The target is a DNA-binding transcriptional regulator from Weeksellaceae with an XRE-family helix-turn-helix domain. The site lies mainly along its long C-terminal helix, where hydrophobic side chains are interspersed with polar and charged ones. The binder is an 89-residue minibinder with two helices.

Target sequence: MKIGNKLRGLRSEKGFSTMDIAERLDVSESTYRRYESDKSFPDIFTLEKIAKVYDKSFLELLPEEIVINNQQQGGTSTNAIVVNQLSEKLVEQYEARIKNLEEQLAYWKDRSK

Starting binder sequence: SMFKILRTRARAARASRNAEAKITVNAKKFYLKLHKAIAKADPTKKNKAQVKQNKSDLNKFQRDIKRFARLFAKLLKEIEEAIAEEEAQ

Here is the predicted structure of the unmutated complex.
Amino acid sequence: MKIGNKLRGLRSEKGFSTMDIAERLDVSESTYRRYESDKSFPDIFTLEKIAKVYDKSFLELLPEEIVINNQQQGGTSTNAIVVNQLSEKLVEQYEARIKNLEEQLAYWKDRSK
Amino acid sequence: SMFKILRTRARAARASRNAEAKITVNAKKFYLKLHKAIAKADPTKKNKAQVKQNKSDLNKFQRDIKRFARLFAKLLKEIEEAIAEEEAQ
Repeated sequence: MKIGNKLRGLRSEKGFSTMDIAERLDVSESTYRRYESDKSFPDIFTLEKIAKVYDKSFLELLPEEIVINNQQQGGTSTNAIVVNQLSEKLVEQYEARIKNLEEQLAYWKDRSK
Repeated sequence: SMFKILRTRARAARASRNAEAKITVNAKKFYLKLHKAIAKADPTKKNKAQVKQNKSDLNKFQRDIKRFARLFAKLLKEIEEAIAEEEAQ
């Protein structure tokens, strides 16, 4: 999920450095740079702080495609559906990886007798 | 030793999954807040149902994360025991 371009635009409009906004959000500059590069997504509390700093509503921070899809789909968010589908796939990948590591451990334990 | 290699692999898998899980939880919390705002502004049956679904999905995923944390802890404990037995020889 991408928010970095919007964050960068808002910061540029205010003339803030990355350190200036990180200080106002009570996060490290490194953490804030990861938000702007879409390497990390701000938590809900941080998003509320960002909205307050820039005097914007929470909805104005969201990617336009999320807002448009919700209105056009009668309130159903396609990005929320995508996030739910991705989390199901992530759970499947966790299970497969753990099972594979358990099998490798059993194999080498048997060979070490 | 192969057990030390497995420990490295298990630790890396745990770290990667924890990072992905944190991002996913934050995204789910974000969309829950979004849909609560939409339902507040436009309280249709569909919008209220979406809030319930997002909350259920978040809660289920958090339970899965806790389950995986326990499974990784068990796996790493067994690998450490195997290393300790190998080194005691």

At the start, binder helix 1 runs along the target from Ser112 back to Asn79 and reaches the region around target Leu47, while helix 2 follows the target from Asn84 to Leu105. All structures and outcomes here are computed, so they are plausible predictions that no measurement has verified. Each trial edits the best binder so far, called the reference, and is compared with it.

## Trial 1: F3I

In this binder, F3I is predicted to leave binding unchanged. Near the start of helix 1, binder Phe3 lies against target Leu105, Trp108, Lys109 and Ser112. The smaller isoleucine keeps only Trp108 and Lys109, but the pose shifts and binder Ala82 meets target Lys109, which may offset the loss. Phe3 stays.

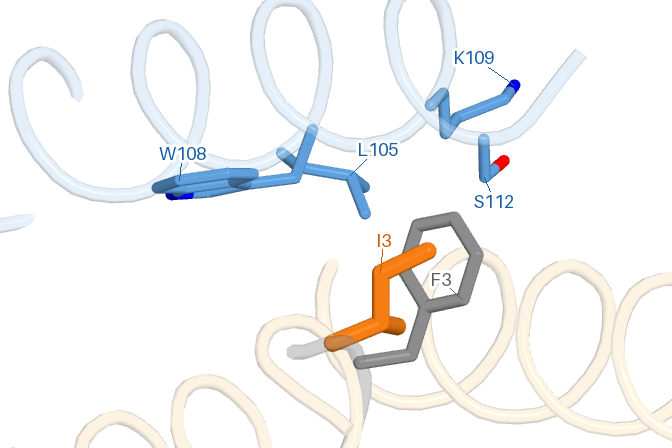
F3I near target Leu105, Trp108, Lys109 and Ser112, with the old side chain gray, the new one orange and target residues blue. Only one of the repeated predictions is pictured each time, with dashes for its possible hydrogen bonds; the text goes by what most predictions agree on, which may be fewer bonds.

## Trial 2: F68M

F68M is a predicted improvement on the reference. On helix 2, binder Phe68 touches target Val91, Tyr94, Glu95 and Ile98, whereas methionine touches only Val91. Meanwhile, binder Ser16 settles against target Tyr94, and both it and binder Glu20 gain hydrogen bonds to that tyrosine. Replacing a rigid ring with a flexible chain may give the tyrosine room to engage helix 1. F68M is carried forward.

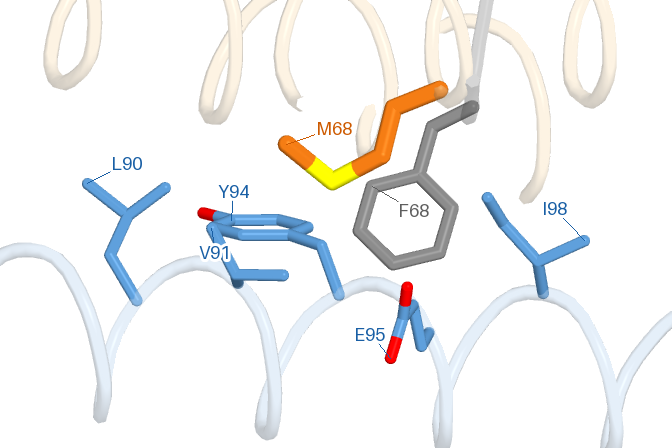
F68M with target Leu90, Val91, Tyr94, Glu95 and Ile98.

## Trial 3: L6Y

With L6Y, binding is expected to fall far below that of the reference. Binder Leu6, on helix 1, rests against target Gln104 and Leu105. The tyrosine variant cannot be placed reliably on the target, so there are no new contacts to interpret. Its longer, hydroxyl-tipped ring may simply not fit where leucine does. Leu6 is kept.

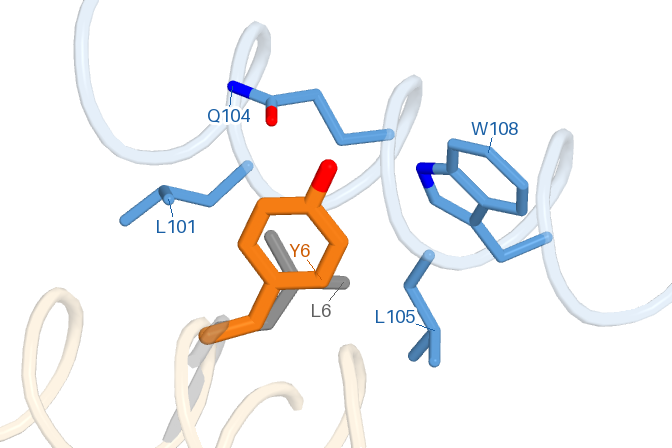
L6Y overlaid on the earlier pose, beside target Leu101, Gln104, Leu105 and Trp108.

## Trial 4: M2P

The M2P variant is expected to bind on par with the reference. Proline touches target Trp108 as binder Met2 does, and binder Phe30 picks up target Leu62. Proline usually disrupts helices, but is often tolerated in the first turn, which probably applies here. The edit is not adopted.

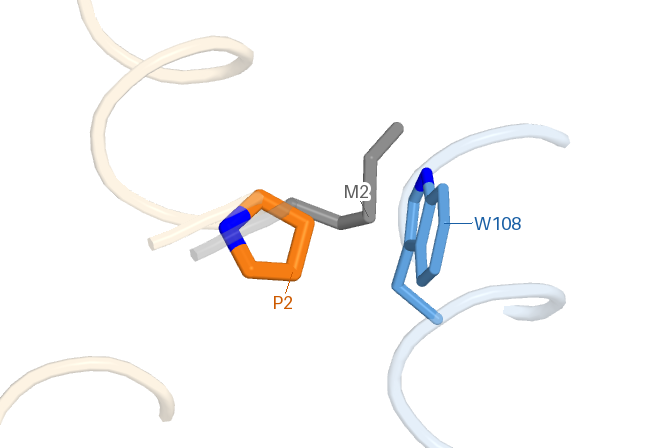
M2P beside target Trp108.

## Trial 5: R17F

In this binder, R17F greatly boosts predicted binding. Binder Arg17, on helix 1, leans on target Tyr94, while phenylalanine covers both Tyr94 and Leu90. An uncharged ring plausibly suits this hydrophobic patch better than a charged side chain that prefers water.

The pose also shifts. Binder Arg9 reaches target Leu101 and binder Met68 reaches target Tyr94, while binder Glu20 and Phe30 lose their packing against target Tyr94 and Ile44, respectively. R17F joins F68M in the reference.

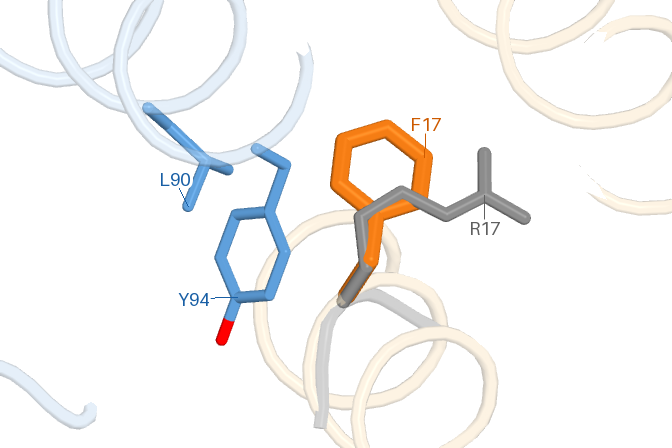
R17F with target Leu90 and Tyr94.

## Trial 6: F30L

F30L brings no predicted change from the reference. In the current pose, binder Phe30 on helix 1 has no consistent contact with the target, and neither does leucine. Exchanging these hydrophobic residues therefore seems to matter little, and Phe30 remains.

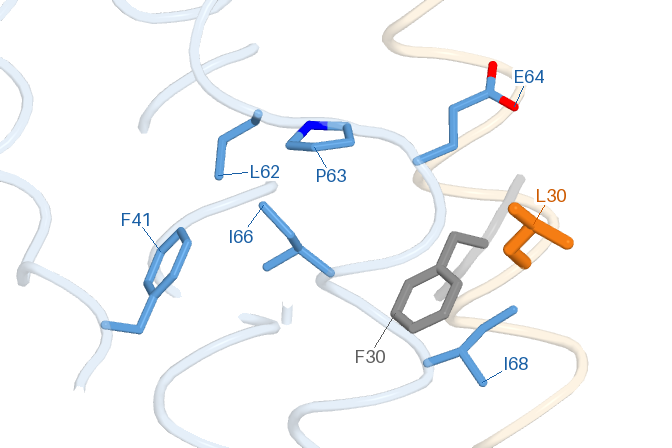
F30L with target Phe41, Leu62, Pro63, Glu64, Ile66 and Ile68.

## Trial 7: N26T

With N26T, binding is expected to stay level with the reference. Neither asparagine nor threonine at this helix 1 position engages the target steadily, so there is probably no interaction to gain or lose. The reference stands.

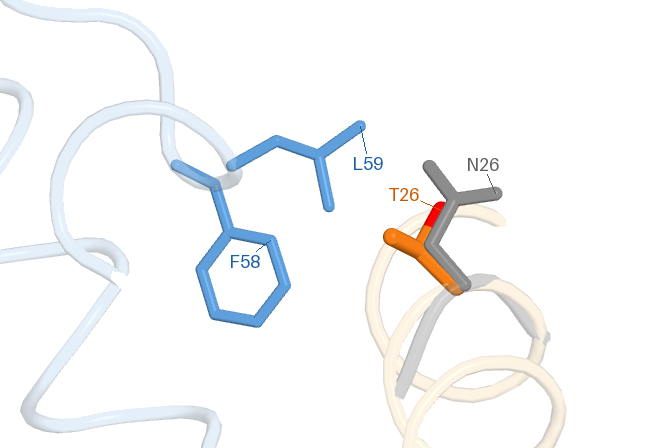
N26T with target Phe58 and Leu59.

## Trial 8: I38G

The I38G variant is predicted to bind about as well as the reference. Binder Ile38, late in helix 1, has no lasting target contact here, nor does glycine. Binder Ala27 loses touch with target Val83, and glycine tends to loosen helices, but neither effect appears costly. Ile38 stays.

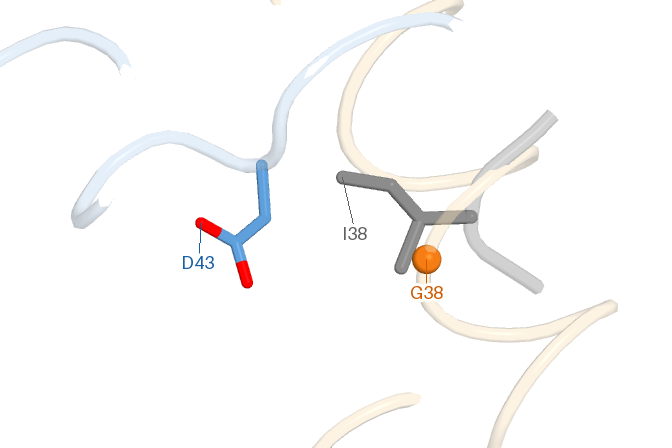
I38G with target Asp43.

## Trial 9: Y31F

In this binder, Y31F does not alter computed binding. Binder Tyr31, on helix 1, sits against target Asn79 and Ala80. Without its hydroxyl, the ring contacts Ala80 and Val83 instead, apparently an even trade. Tyr31 is retained.

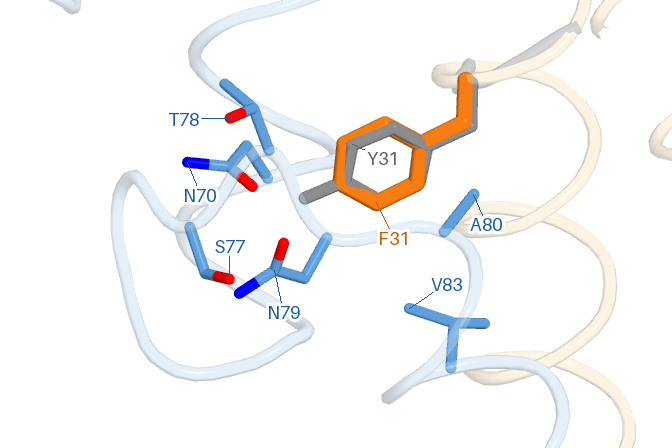
Y31F near target Asn79, Ala80 and Val83.

## Trial 10: Y31L

Y31L amounts to no change in predicted binding. Leucine touches target Val83 in place of Asn79 and Ala80. Binder Ala27 loses that same valine, and binder Arg9 comes close to the like charge of target Arg97. These changes look unfavorable, so the contacts do not readily explain the tie. The edit is set aside.

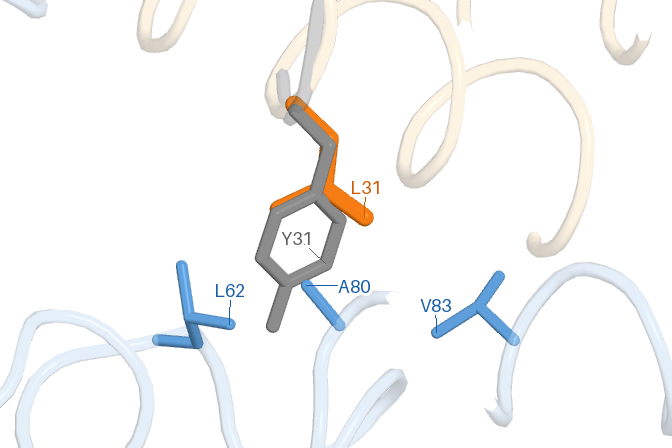
Y31L with target Leu62, Ala80 and Val83.

## Trial 11: H35Q

Once H35Q is made, binding is expected to match the reference. Binder His35, on helix 1, contacts target Ile44, whereas glutamine meets target Thr76 in a shifted pose. Binder Tyr31 also loses target Ala80. This end of the interface seems to accept several arrangements, and His35 is kept.

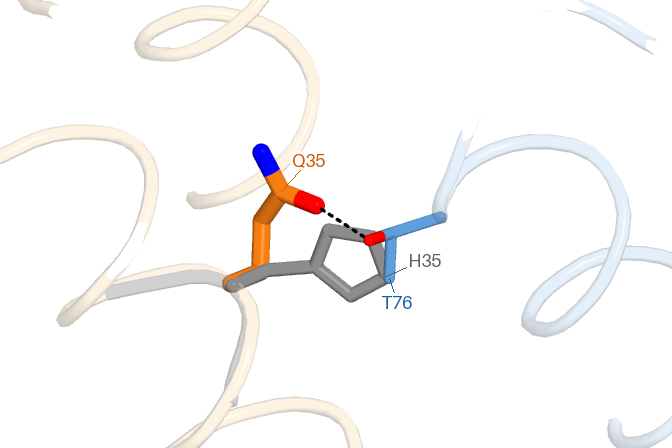
H35Q beside target Thr76.

## Trial 12: A10G

The A10G variant shows modelled binding on par with the reference. Binder Ala10, on helix 1, only grazes target Leu101, as does glycine, suggesting that the methyl group adds little. The pose shifts and binder Leu34 meets target Met1, with no net benefit. Ala10 remains.

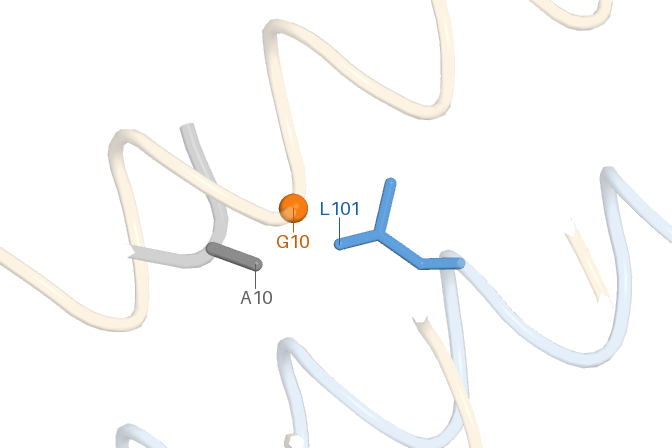
A10G beside target Leu101.

## Trial 13: E20M

In this binder, E20M leaves predicted binding as it is. Binder Glu20, on helix 1, lies against target Leu90 and hydrogen-bonds to target Tyr94. In a shifted pose, methionine keeps the leucine contact but loses the bond. A more hydrophobic side chain may compensate, or the bond may be worth little. Glu20 stays.

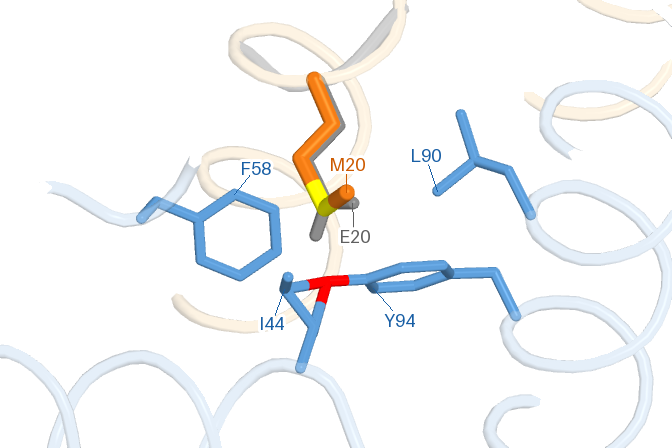
E20M with target Ile44, Phe58, Leu90 and Tyr94.

## Trial 14: A13T

A13T gives no predicted change from the reference. Binder Ala13, on helix 1, touches target Arg97, and threonine extends this to target Tyr94. The added contact may be offset by threonine's poorer fit to a helical backbone. The edit is not carried forward.

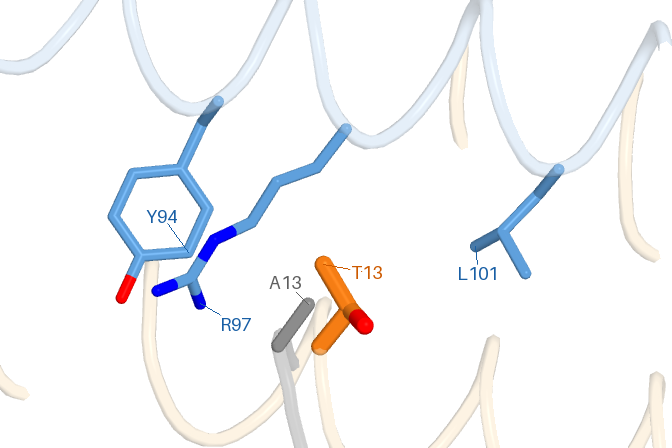
A13T with target Tyr94, Arg97 and Leu101.

## Trial 15: E20Q

With E20Q, binding is expected to hold level. Glutamine preserves both the contact with target Leu90 and the hydrogen bond to target Tyr94. As the pose shifts, binder His35 gains target Thr76 and binder Ala27 loses target Val83. Together with E20M, this suggests that neither the charge nor the bond is essential here. The reference is unchanged.

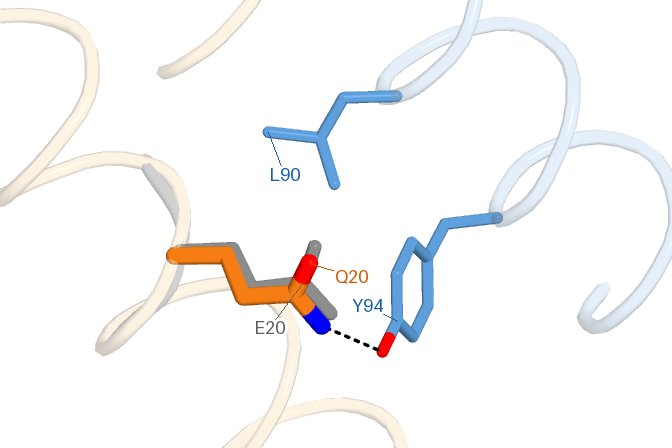
E20Q beside target Leu90 and Tyr94.

## Trial 16: K28H

The K28H variant is predicted to bind more strongly than the reference. Binder Lys28, on helix 1, hydrogen-bonds to target Asn84 and Ser87. Histidine keeps the bond to Ser87 and lays its ring against target Val83 and Asn84. A compact polar ring may suit this mixed surface because it can pack and hydrogen-bond at once.

The pose shifts too, bringing binder Phe30 onto target Ile44 and costing binder Asp57 its hydrogen bond to target Asn84. K28H is carried forward.

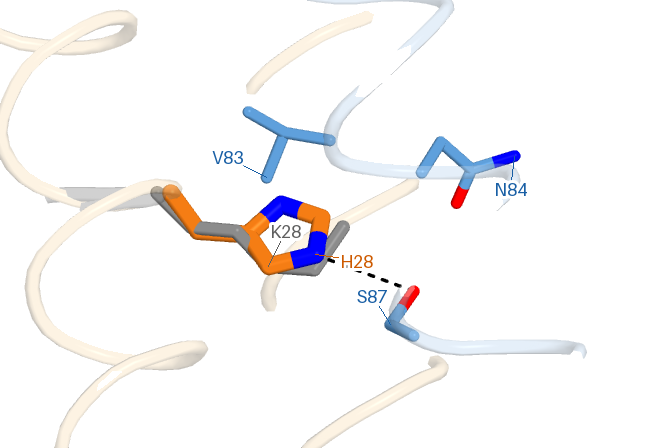
K28H with target Val83, Asn84 and Ser87.

## Trial 17: R9E

In this binder, R9E has no net effect on predicted binding. Binder Arg9, on helix 1, rests on target Leu101 and hydrogen-bonds to target Gln104. Glutamate gives these up for a salt bridge with target Arg97. The charge reversal seems to exchange interactions of similar value, and Arg9 stays.

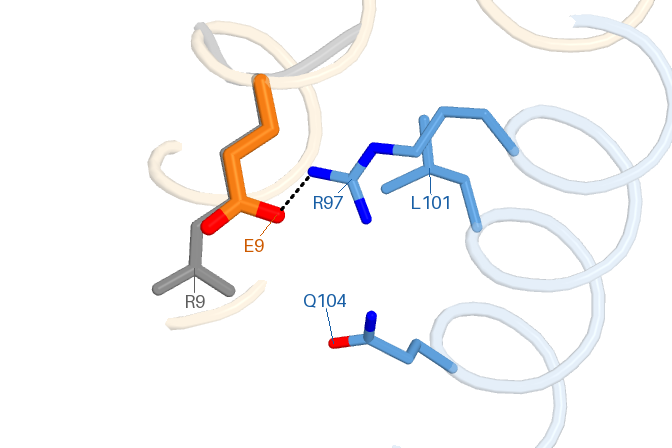
R9E with target Arg97, Leu101 and Gln104.

## Trial 18: F17I

F17I is a predicted step back from the reference. Isoleucine still touches target Leu90 and Tyr94, and binder Met68 gains target Ile98. However, binder Arg9 loses target Leu101, and binder Glu20 loses its hydrogen bond to target Tyr94. Since both arginine and isoleucine fare worse than phenylalanine, the position probably rewards a broad, flat ring as well as hydrophobicity. Phe17 is retained.

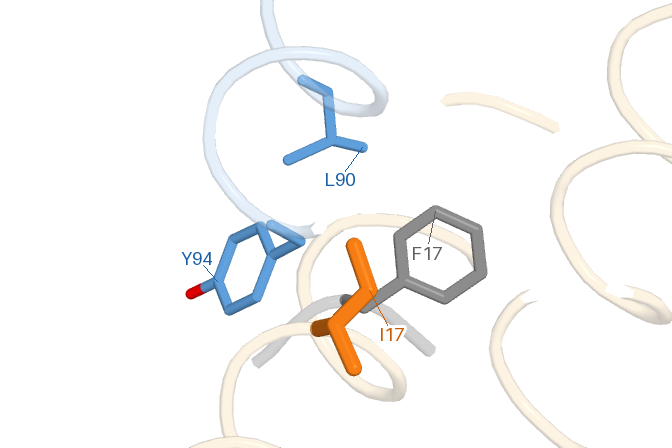
F17I beside target Leu90 and Tyr94.

## Trial 19: Y31F

When Y31F is made with binder His28 in place, binding is expected to stay level with the reference. Binder Tyr31 now contacts target Asn79, Ala80 and Val83 and hydrogen-bonds to Asn79. Phenylalanine loses the bond, keeps the packing and adds target Ile44. The hydroxyl again looks dispensable, but removing it brings no advantage, so Tyr31 stays.

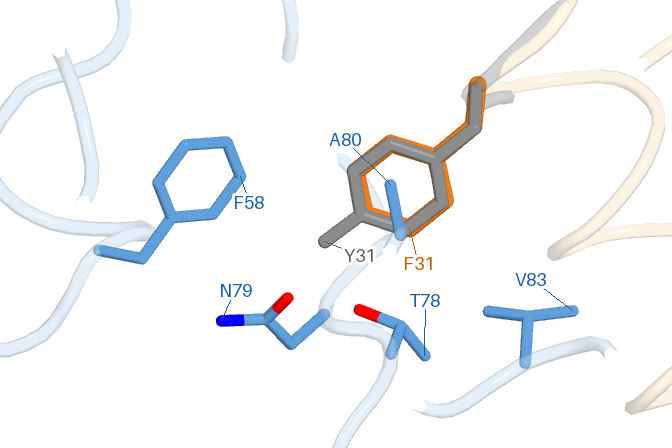
Y31F with target Phe58, Thr78, Asn79, Ala80 and Val83.

## The best design

The highest-ranked design carries R17F/K28H/F68M. It is predicted to bind far better than the start, and its interface is modelled with confidence.

Final binder sequence: SMFKILRTRARAARASFNAEAKITVNAHKFYLKLHKAIAKADPTKKNKAQVKQNKSDLNKFQRDIKRMARLFAKLLKEIEEAIAEEEAQ

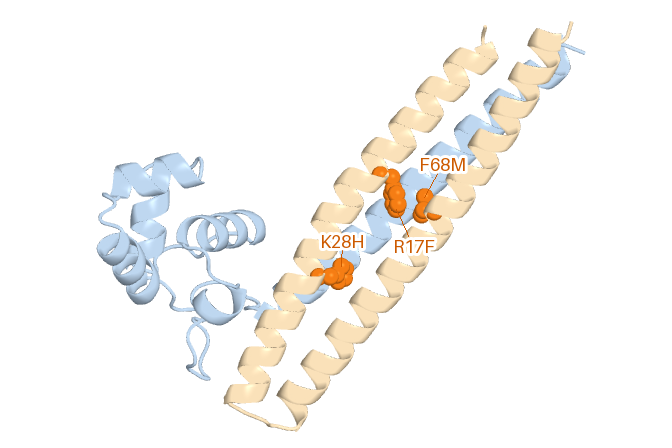
The whole final complex, with the target pale blue, the binder pale orange and the side chains changed by R17F/K28H/F68M as orange spheres.

## What this target wants from a binder

The predictions favor a close fit along the target's long helix, especially around Leu90 and Tyr94. There they prefer an aromatic ring at binder position 17 and a flexible methionine over phenylalanine at position 68. At binder position 28, they favor histidine, which packs against target Val83 and Asn84 while hydrogen-bonding to Ser87. Leucine suits binder position 6, against target Gln104 and Leu105.

On helix 2, binder Phe61, Leu71, Phe72, Leu75 and Ile79 cover the target's hydrophobic stripe from Leu90 to Leu105, and binder Arg67 forms a salt bridge with target Glu95. These positions are never edited, so their importance is inferred from contacts alone.

The substitutions tried at binder positions 2, 3, 9, 10, 13, 20, 26, 30, 31, 35 and 38 make little predicted difference, even when they add a contact or a salt bridge. The choices to avoid, by these predictions, are a bulky tyrosine at binder position 6 and a charged arginine or branched isoleucine in place of the ring at position 17.